Mutations in an antibody Fv modelled against a bacterial DUF4258 domain-containing protein

The target is a bacterial DUF4258 domain-containing protein: MGSPEYVLTQHAREVLEKRGIPLEWIERALAFPETVEKDRVDPSLEHRLVRIPERGKVLRVVVNPKPHPMRVVTVFLDQRVVL

The starting Fv, numbered sequentially along each chain, is: VH: QVQLVQSGAEVKKPGSSVKVSCKASGGTFSKYLISWVRQAPGQGLEWMGWIIASHGSINYAQKFQGRVIITADESSNTAYMELNSLKSEDTAVYYCAKADIKYDDSGYPPSGPALDIWGQGTMVTVSS VL: DIVLTQTPLSLPVSLGDQASISCRSSQSLDDDDGDTGLHWYLQKPGQSPKLLIYKVSNRASGVPDRFSGSGSGTDFTLKISRVEAEDLGVYFCSQTVGIARYTFGAGTKLELK

All structures and changes in binding described here are computed, not measured.

Round 1 tests heavy p.Gly112Trp. The predicted outcome is a gain of affinity. The starting design has no reliable pose, whereas the variant has one, with Trp112 in CDR-H3 grazing target Arg40. So slight a contact explains little, but replacing flexible glycine may steady the loop. The variant becomes the reference.

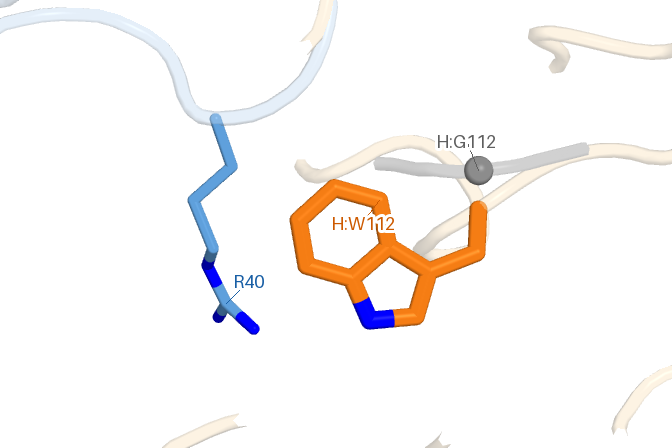
Heavy p.Gly112Trp near target Arg40, with the old binder laid onto the new pose, the old side chain gray, the new one orange and target residues blue. Only one of the repeated predictions is pictured each time, with dashes for its possible hydrogen bonds; the text goes by what most predictions agree on, which may be fewer bonds.

Owing to heavy p.Ser57Asp in round 2, the modelled complex weakens sharply. Ser57 in CDR-H2 hydrogen-bonds to target Asp42, and the variant cannot be placed with confidence. Aspartate probably sets one negative charge against another where a hydroxyl donated a bond. Ser57 stays.

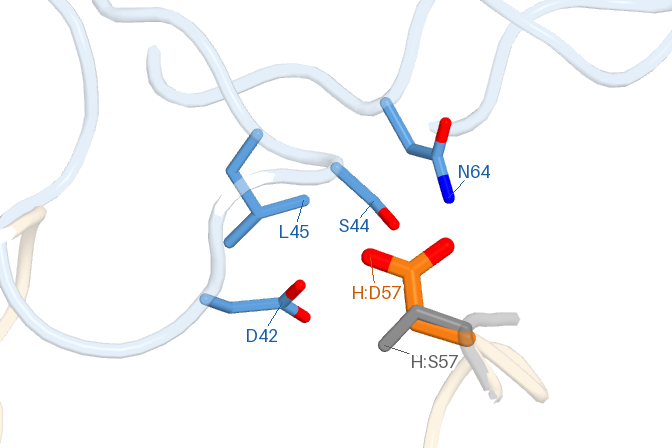
Heavy p.Ser57Asp laid onto the earlier pose, with target Asp42, Ser44, Leu45 and Asn64.

In round 3, heavy p.Ser57Leu/p.Tyr103Leu is predicted to be a far worse binder than the reference. No dependable pose remains. Leucine cannot reproduce the Ser57 bond to target Asp42, and it lacks the ring that Tyr103 in CDR-H3 rests against target His11, Val73 and Thr74. Either could matter, and both are discarded.

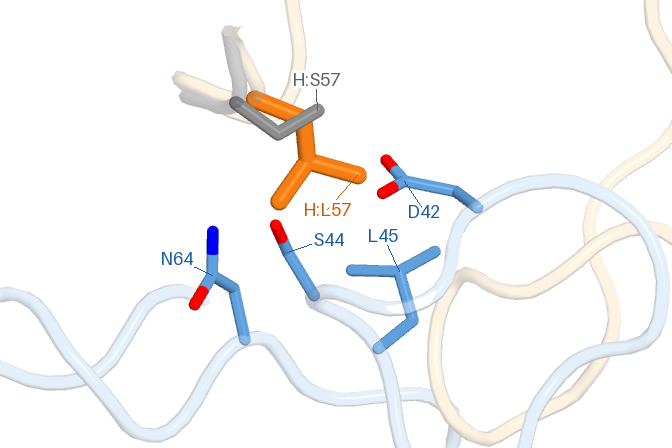
Heavy p.Ser57Leu laid onto the earlier pose, with target Asp42, Ser44, Leu45 and Asn64.

In round 4, heavy p.Gly56Ala makes predicted binding stronger. This CDR-H2 residue keeps its backbone hydrogen bond to target Asn64 and now also presses against target Arg71. The added methyl seems to fill a small space without disturbing the backbone. Ala56 joins the reference.

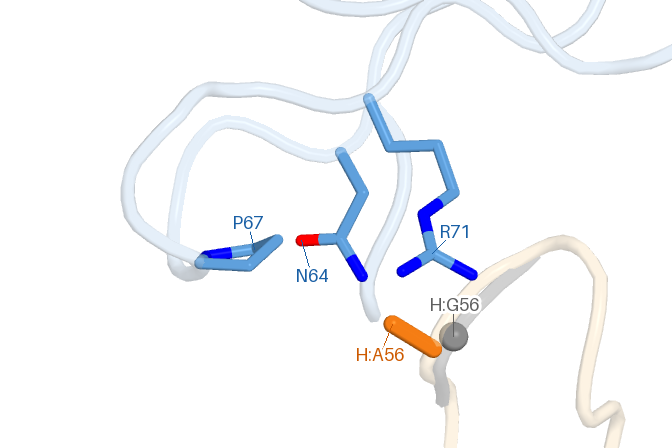
Heavy p.Gly56Ala with target Asn64, Pro67 and Arg71.

Benchmarked against the reference, heavy p.Ser57Gly in round 5 ranks far lower for predicted binding. Glycine has no hydroxyl to offer target Asp42, and the pose becomes uncertain. Since it adds neither bulk nor charge, the missing bond is a likely cause, although loop flexibility may contribute. Ser57 is retained.

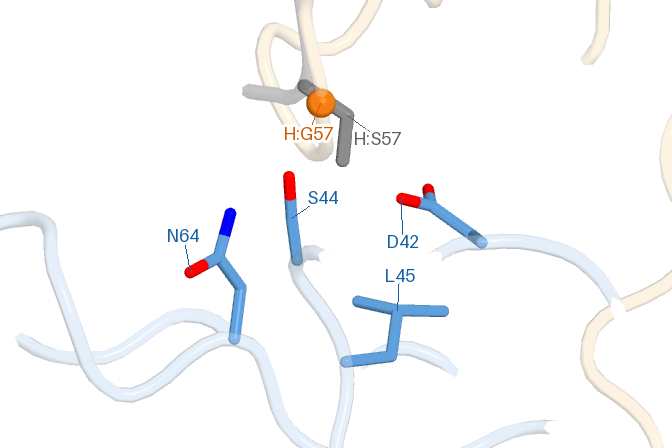
Heavy p.Ser57Gly laid onto the earlier pose, with target Asp42, Ser44, Leu45 and Asn64.

Round 6 introduces light p.Ala100Val, and computed binding is essentially unchanged. Ala100 in CDR-L3 brushes target Val41 and Pro43, while valine sits more firmly on Val41. Heavy Pro109 meanwhile loses contact with target His47, which may offset the extra hydrophobic packing. The reference stands.

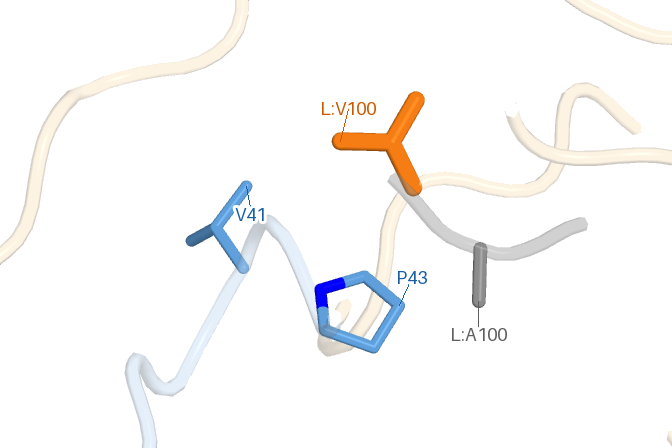
Light p.Ala100Val with target Val41 and Pro43.

Round 7 tests light p.Ile99Val, with no appreciable change in predicted affinity. Both side chains only skim target Val41, so the extra carbon of isoleucine appears to add little here. The heavy Pro109 contact with target His47 again disappears. Ile99 stays.

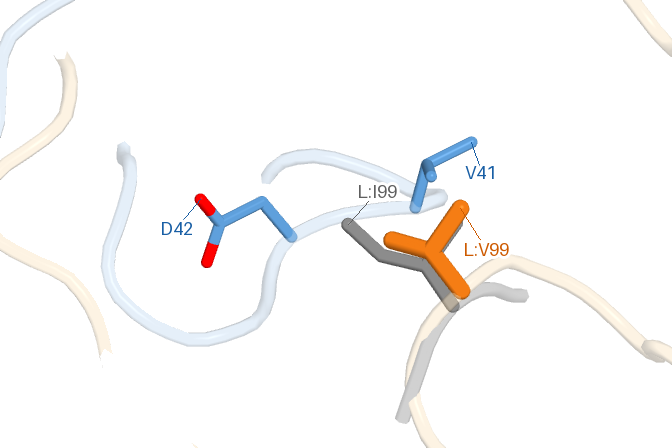
Light p.Ile99Val with target Val41 and Asp42.

With heavy p.Tyr108Glu/light p.Asp32Glu in round 8, the modelled complex strengthens. Tyr108 in CDR-H3 lies against target Arg80, which glutamate only grazes. Light residue 32 in CDR-L1 has no lasting target contact in either form. Elsewhere, heavy Asp105 gains packing and a salt bridge with target Arg19, and heavy Pro109 trades target His47 for Arg40. A shift in CDR-H3 may explain the gain, but neither mutation can be credited alone. Both enter the reference.

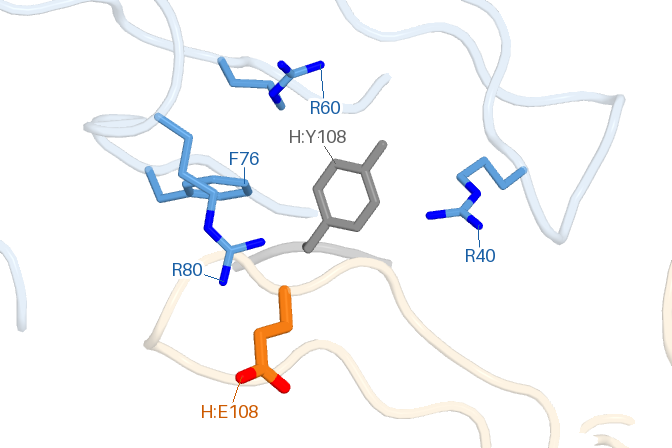
Heavy p.Tyr108Glu with target Arg40, Arg60, Phe76 and Arg80.

In round 9, heavy p.Ser54Ala/p.Ser57Ala is expected to bind far worse than the reference. No credible pose is found. Ser54 bonds to target Arg71 through its backbone, which alanine could in principle preserve, but Ser57 loses its hydroxyl for target Asp42. That loss may suffice, leaving the effect of Ala54 unknown. Both serines stay.

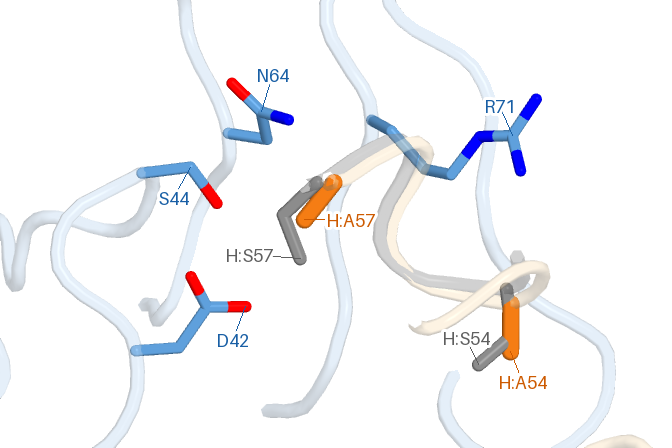
Heavy p.Ser54Ala/p.Ser57Ala with target Asp42, Ser44, Asn64 and Arg71.

In round 10, heavy p.Leu33Val/p.Glu108Tyr makes predicted binding stronger. Residue 33 in CDR-H1 makes no persistent target contact before or after, and the restored Tyr108, like glutamate, only brushes target Arg80. Heavy Ser30 gains a hydrogen bond to target Gln10, while heavy Trp50, His55 and Pro109 lose packing against target Pro43, Leu45 and Arg40, respectively. These contacts do not clearly explain the gain. Both mutations are carried forward, together with light Glu32.

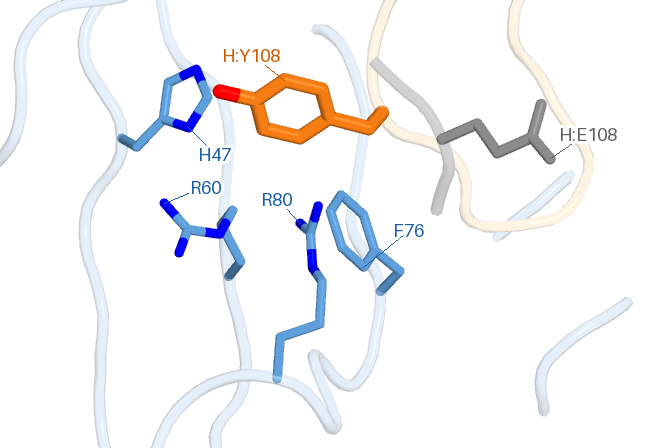
Heavy p.Glu108Tyr with target His47, Arg60, Phe76 and Arg80, the old binder laid onto the new pose.

Against the new reference, heavy p.Pro110Gly in round 11 ranks about equally for predicted binding. Pro110 in CDR-H3 has no stable target contact, and glycine just reaches target Val41. Heavy Tyr108 gains a hydrogen bond to target Arg60 as light Ala100 loses its backbone bond to Val41, perhaps an even exchange. Pro110 stays.

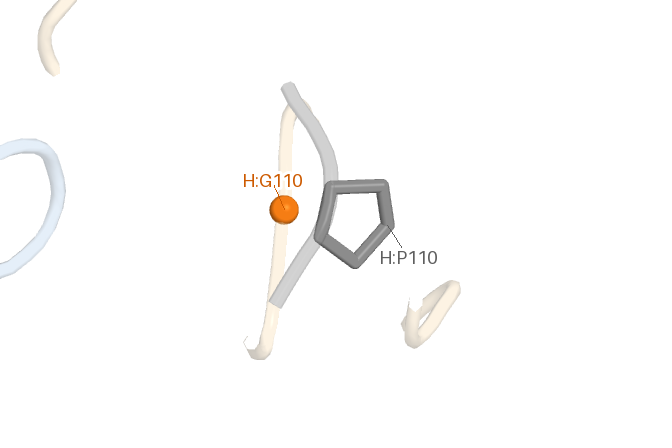
Heavy p.Pro110Gly, with no target residue close enough to be drawn.

Round 12 introduces heavy p.Pro110Gly/light p.Ile99Gly, and computed binding holds about level. Light Ile99 rests on target Pro43 in the current reference, whereas both glycines merely skim target Val41. Heavy Ser106 gains packing on target Phe76, and the light Ala100 backbone bond is again lost. The Ile99 side chain appears dispensable in this combination. Neither mutation is kept.

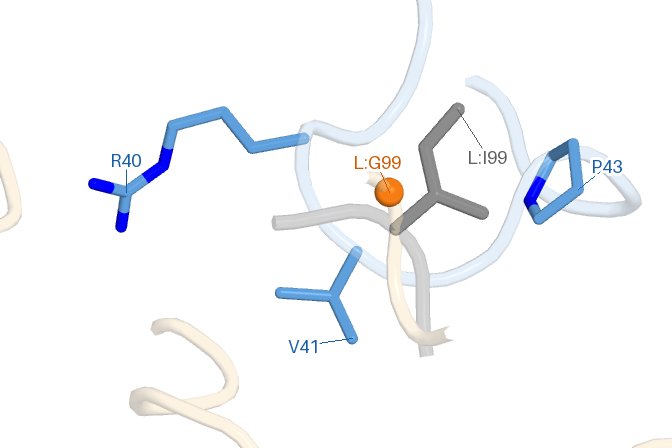
Light p.Ile99Gly with target Arg40, Val41 and Pro43.

Round 13 tests heavy p.Lys102Leu/p.Pro110Gly. Predicted affinity is about the same. Neither lysine nor leucine at CDR-H3 position 102 holds a target contact, which may be why removing the charge matters little, and Gly110 again grazes target Val41. The reference is unchanged.

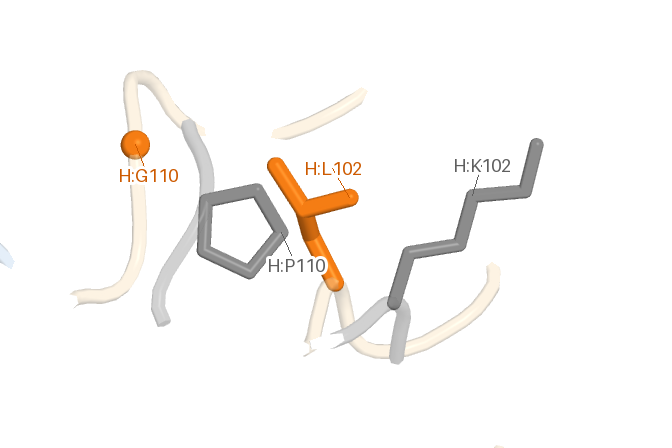
Heavy p.Lys102Leu/p.Pro110Gly, with no target residue close enough to be drawn.

Owing to heavy p.Ser54Asn in round 14, the modelled complex weakens greatly. The Ser54 backbone bonds to target Arg71, and the variant has no reliable pose. A backbone contact does not itself explain this sensitivity, but the larger asparagine may crowd the site or reshape CDR-H2. Ser54 stays.

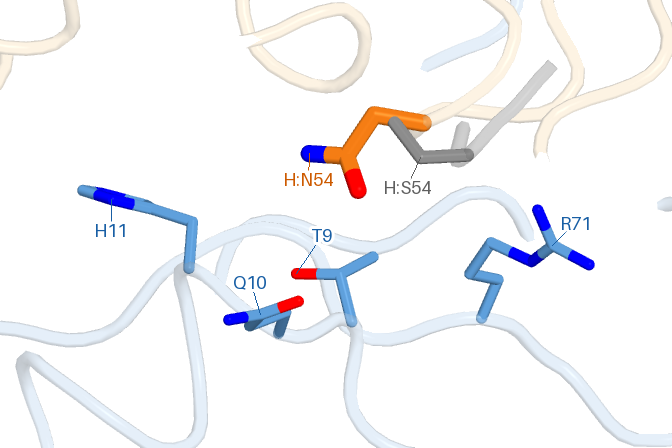
Heavy p.Ser54Asn with target Thr9, Gln10, His11 and Arg71.

In round 15, heavy p.Ala56Gly is predicted to be a worse binder than the reference. The backbone bond to target Asn64 survives, but the packing of Ala56 against target Pro67 and Arg71 is lost. This mirrors round 4 and supports a role for the methyl. Ala56 is retained.

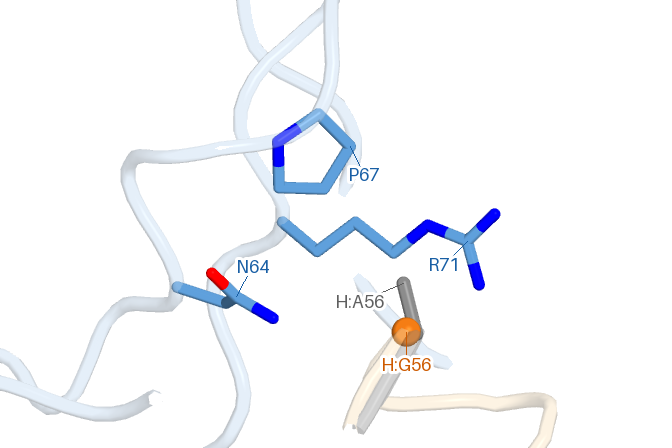
Heavy p.Ala56Gly with target Asn64, Pro67 and Arg71.

In round 16, heavy p.Ala53Ser/p.Ala56Gly makes predicted binding weaker. Residue 53 keeps its backbone bond to target Arg71 and gains nothing from the hydroxyl in the way of contacts. Gly56 again gives up target Pro67 and Arg71, which could account for the decline. Both alanines stay.

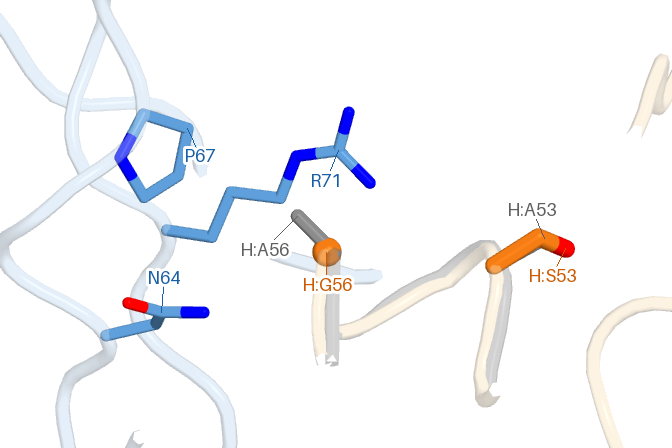
Heavy p.Ala53Ser/p.Ala56Gly with target Asn64, Pro67 and Arg71.

Compared with the reference, heavy p.Thr28Val/p.Tyr103Phe in round 17 ranks lower for predicted binding. Residue 28 in CDR-H1 has no steady contact either way. Phe103 keeps the packing of tyrosine on target His11 and Val73 and adds Thr74, so the contacts do not explain the decline. Each mutation removes a hydroxyl, and either could be responsible. Neither is kept.

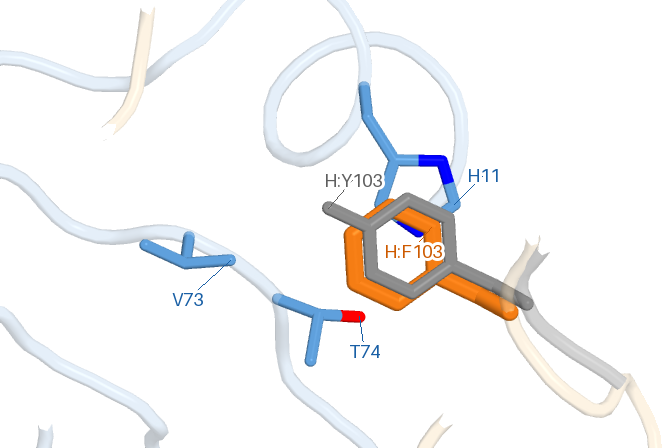
Heavy p.Tyr103Phe with target His11, Val73 and Thr74.

The best design is the reference from round 10, carrying heavy p.Leu33Val/p.Gly56Ala/p.Gly112Trp and light p.Asp32Glu. It is predicted to bind far better than the start, with moderate confidence in its interface.

Its sequence is: VH: QVQLVQSGAEVKKPGSSVKVSCKASGGTFSKYVISWVRQAPGQGLEWMGWIIASHASINYAQKFQGRVIITADESSNTAYMELNSLKSEDTAVYYCAKADIKYDDSGYPPSWPALDIWGQGTMVTVSS VL: DIVLTQTPLSLPVSLGDQASISCRSSQSLDDEDGDTGLHWYLQKPGQSPKLLIYKVSNRASGVPDRFSGSGSGTDFTLKISRVEAEDLGVYFCSQTVGIARYTFGAGTKLELK

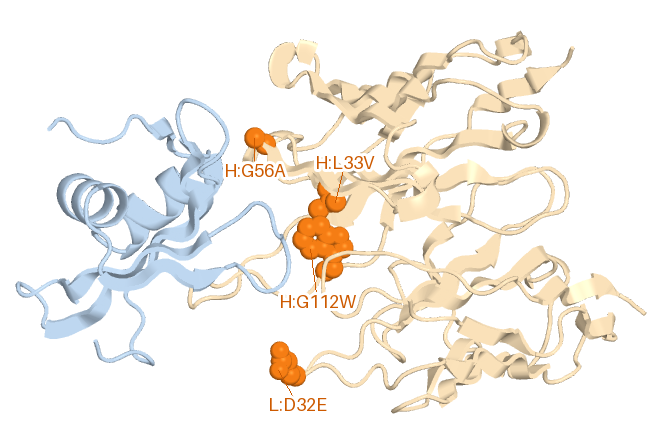
The final complex, with the target pale blue, the binder pale orange and side chains that differ from the start as orange spheres.

For this target, the predictions favor a closely fitting heavy CDR-H2. The backbones of Ala53 and Ser54 bond to target Arg71, and those of His55 and Ala56 to target Asn64, while His55 also lies against target Val73. The preferred side chains are serine at 54, a methyl at 56 for target Pro67 and Arg71, and the serine hydroxyl at 57 for target Asp42.

Around this loop, heavy Tyr103 covers target His11 and Val73, and the bulky aromatic heavy Trp112 now rests on target Val41. Heavy Glu74 forms a salt bridge with target Arg71, heavy Ser30 bonds to target Gln10, and the light Ala100 backbone bonds to target Val41. Heavy positions 102 and 110 and light positions 99 and 100 tolerate the mutations tried, without predicted gain.

The predictions argue against glycine at heavy 56 or 112, asparagine at heavy 54, and an acidic or hydroxyl-free side chain at heavy 57. Replacing heavy Tyr103 also looks unfavorable, although it is tested only alongside other mutations.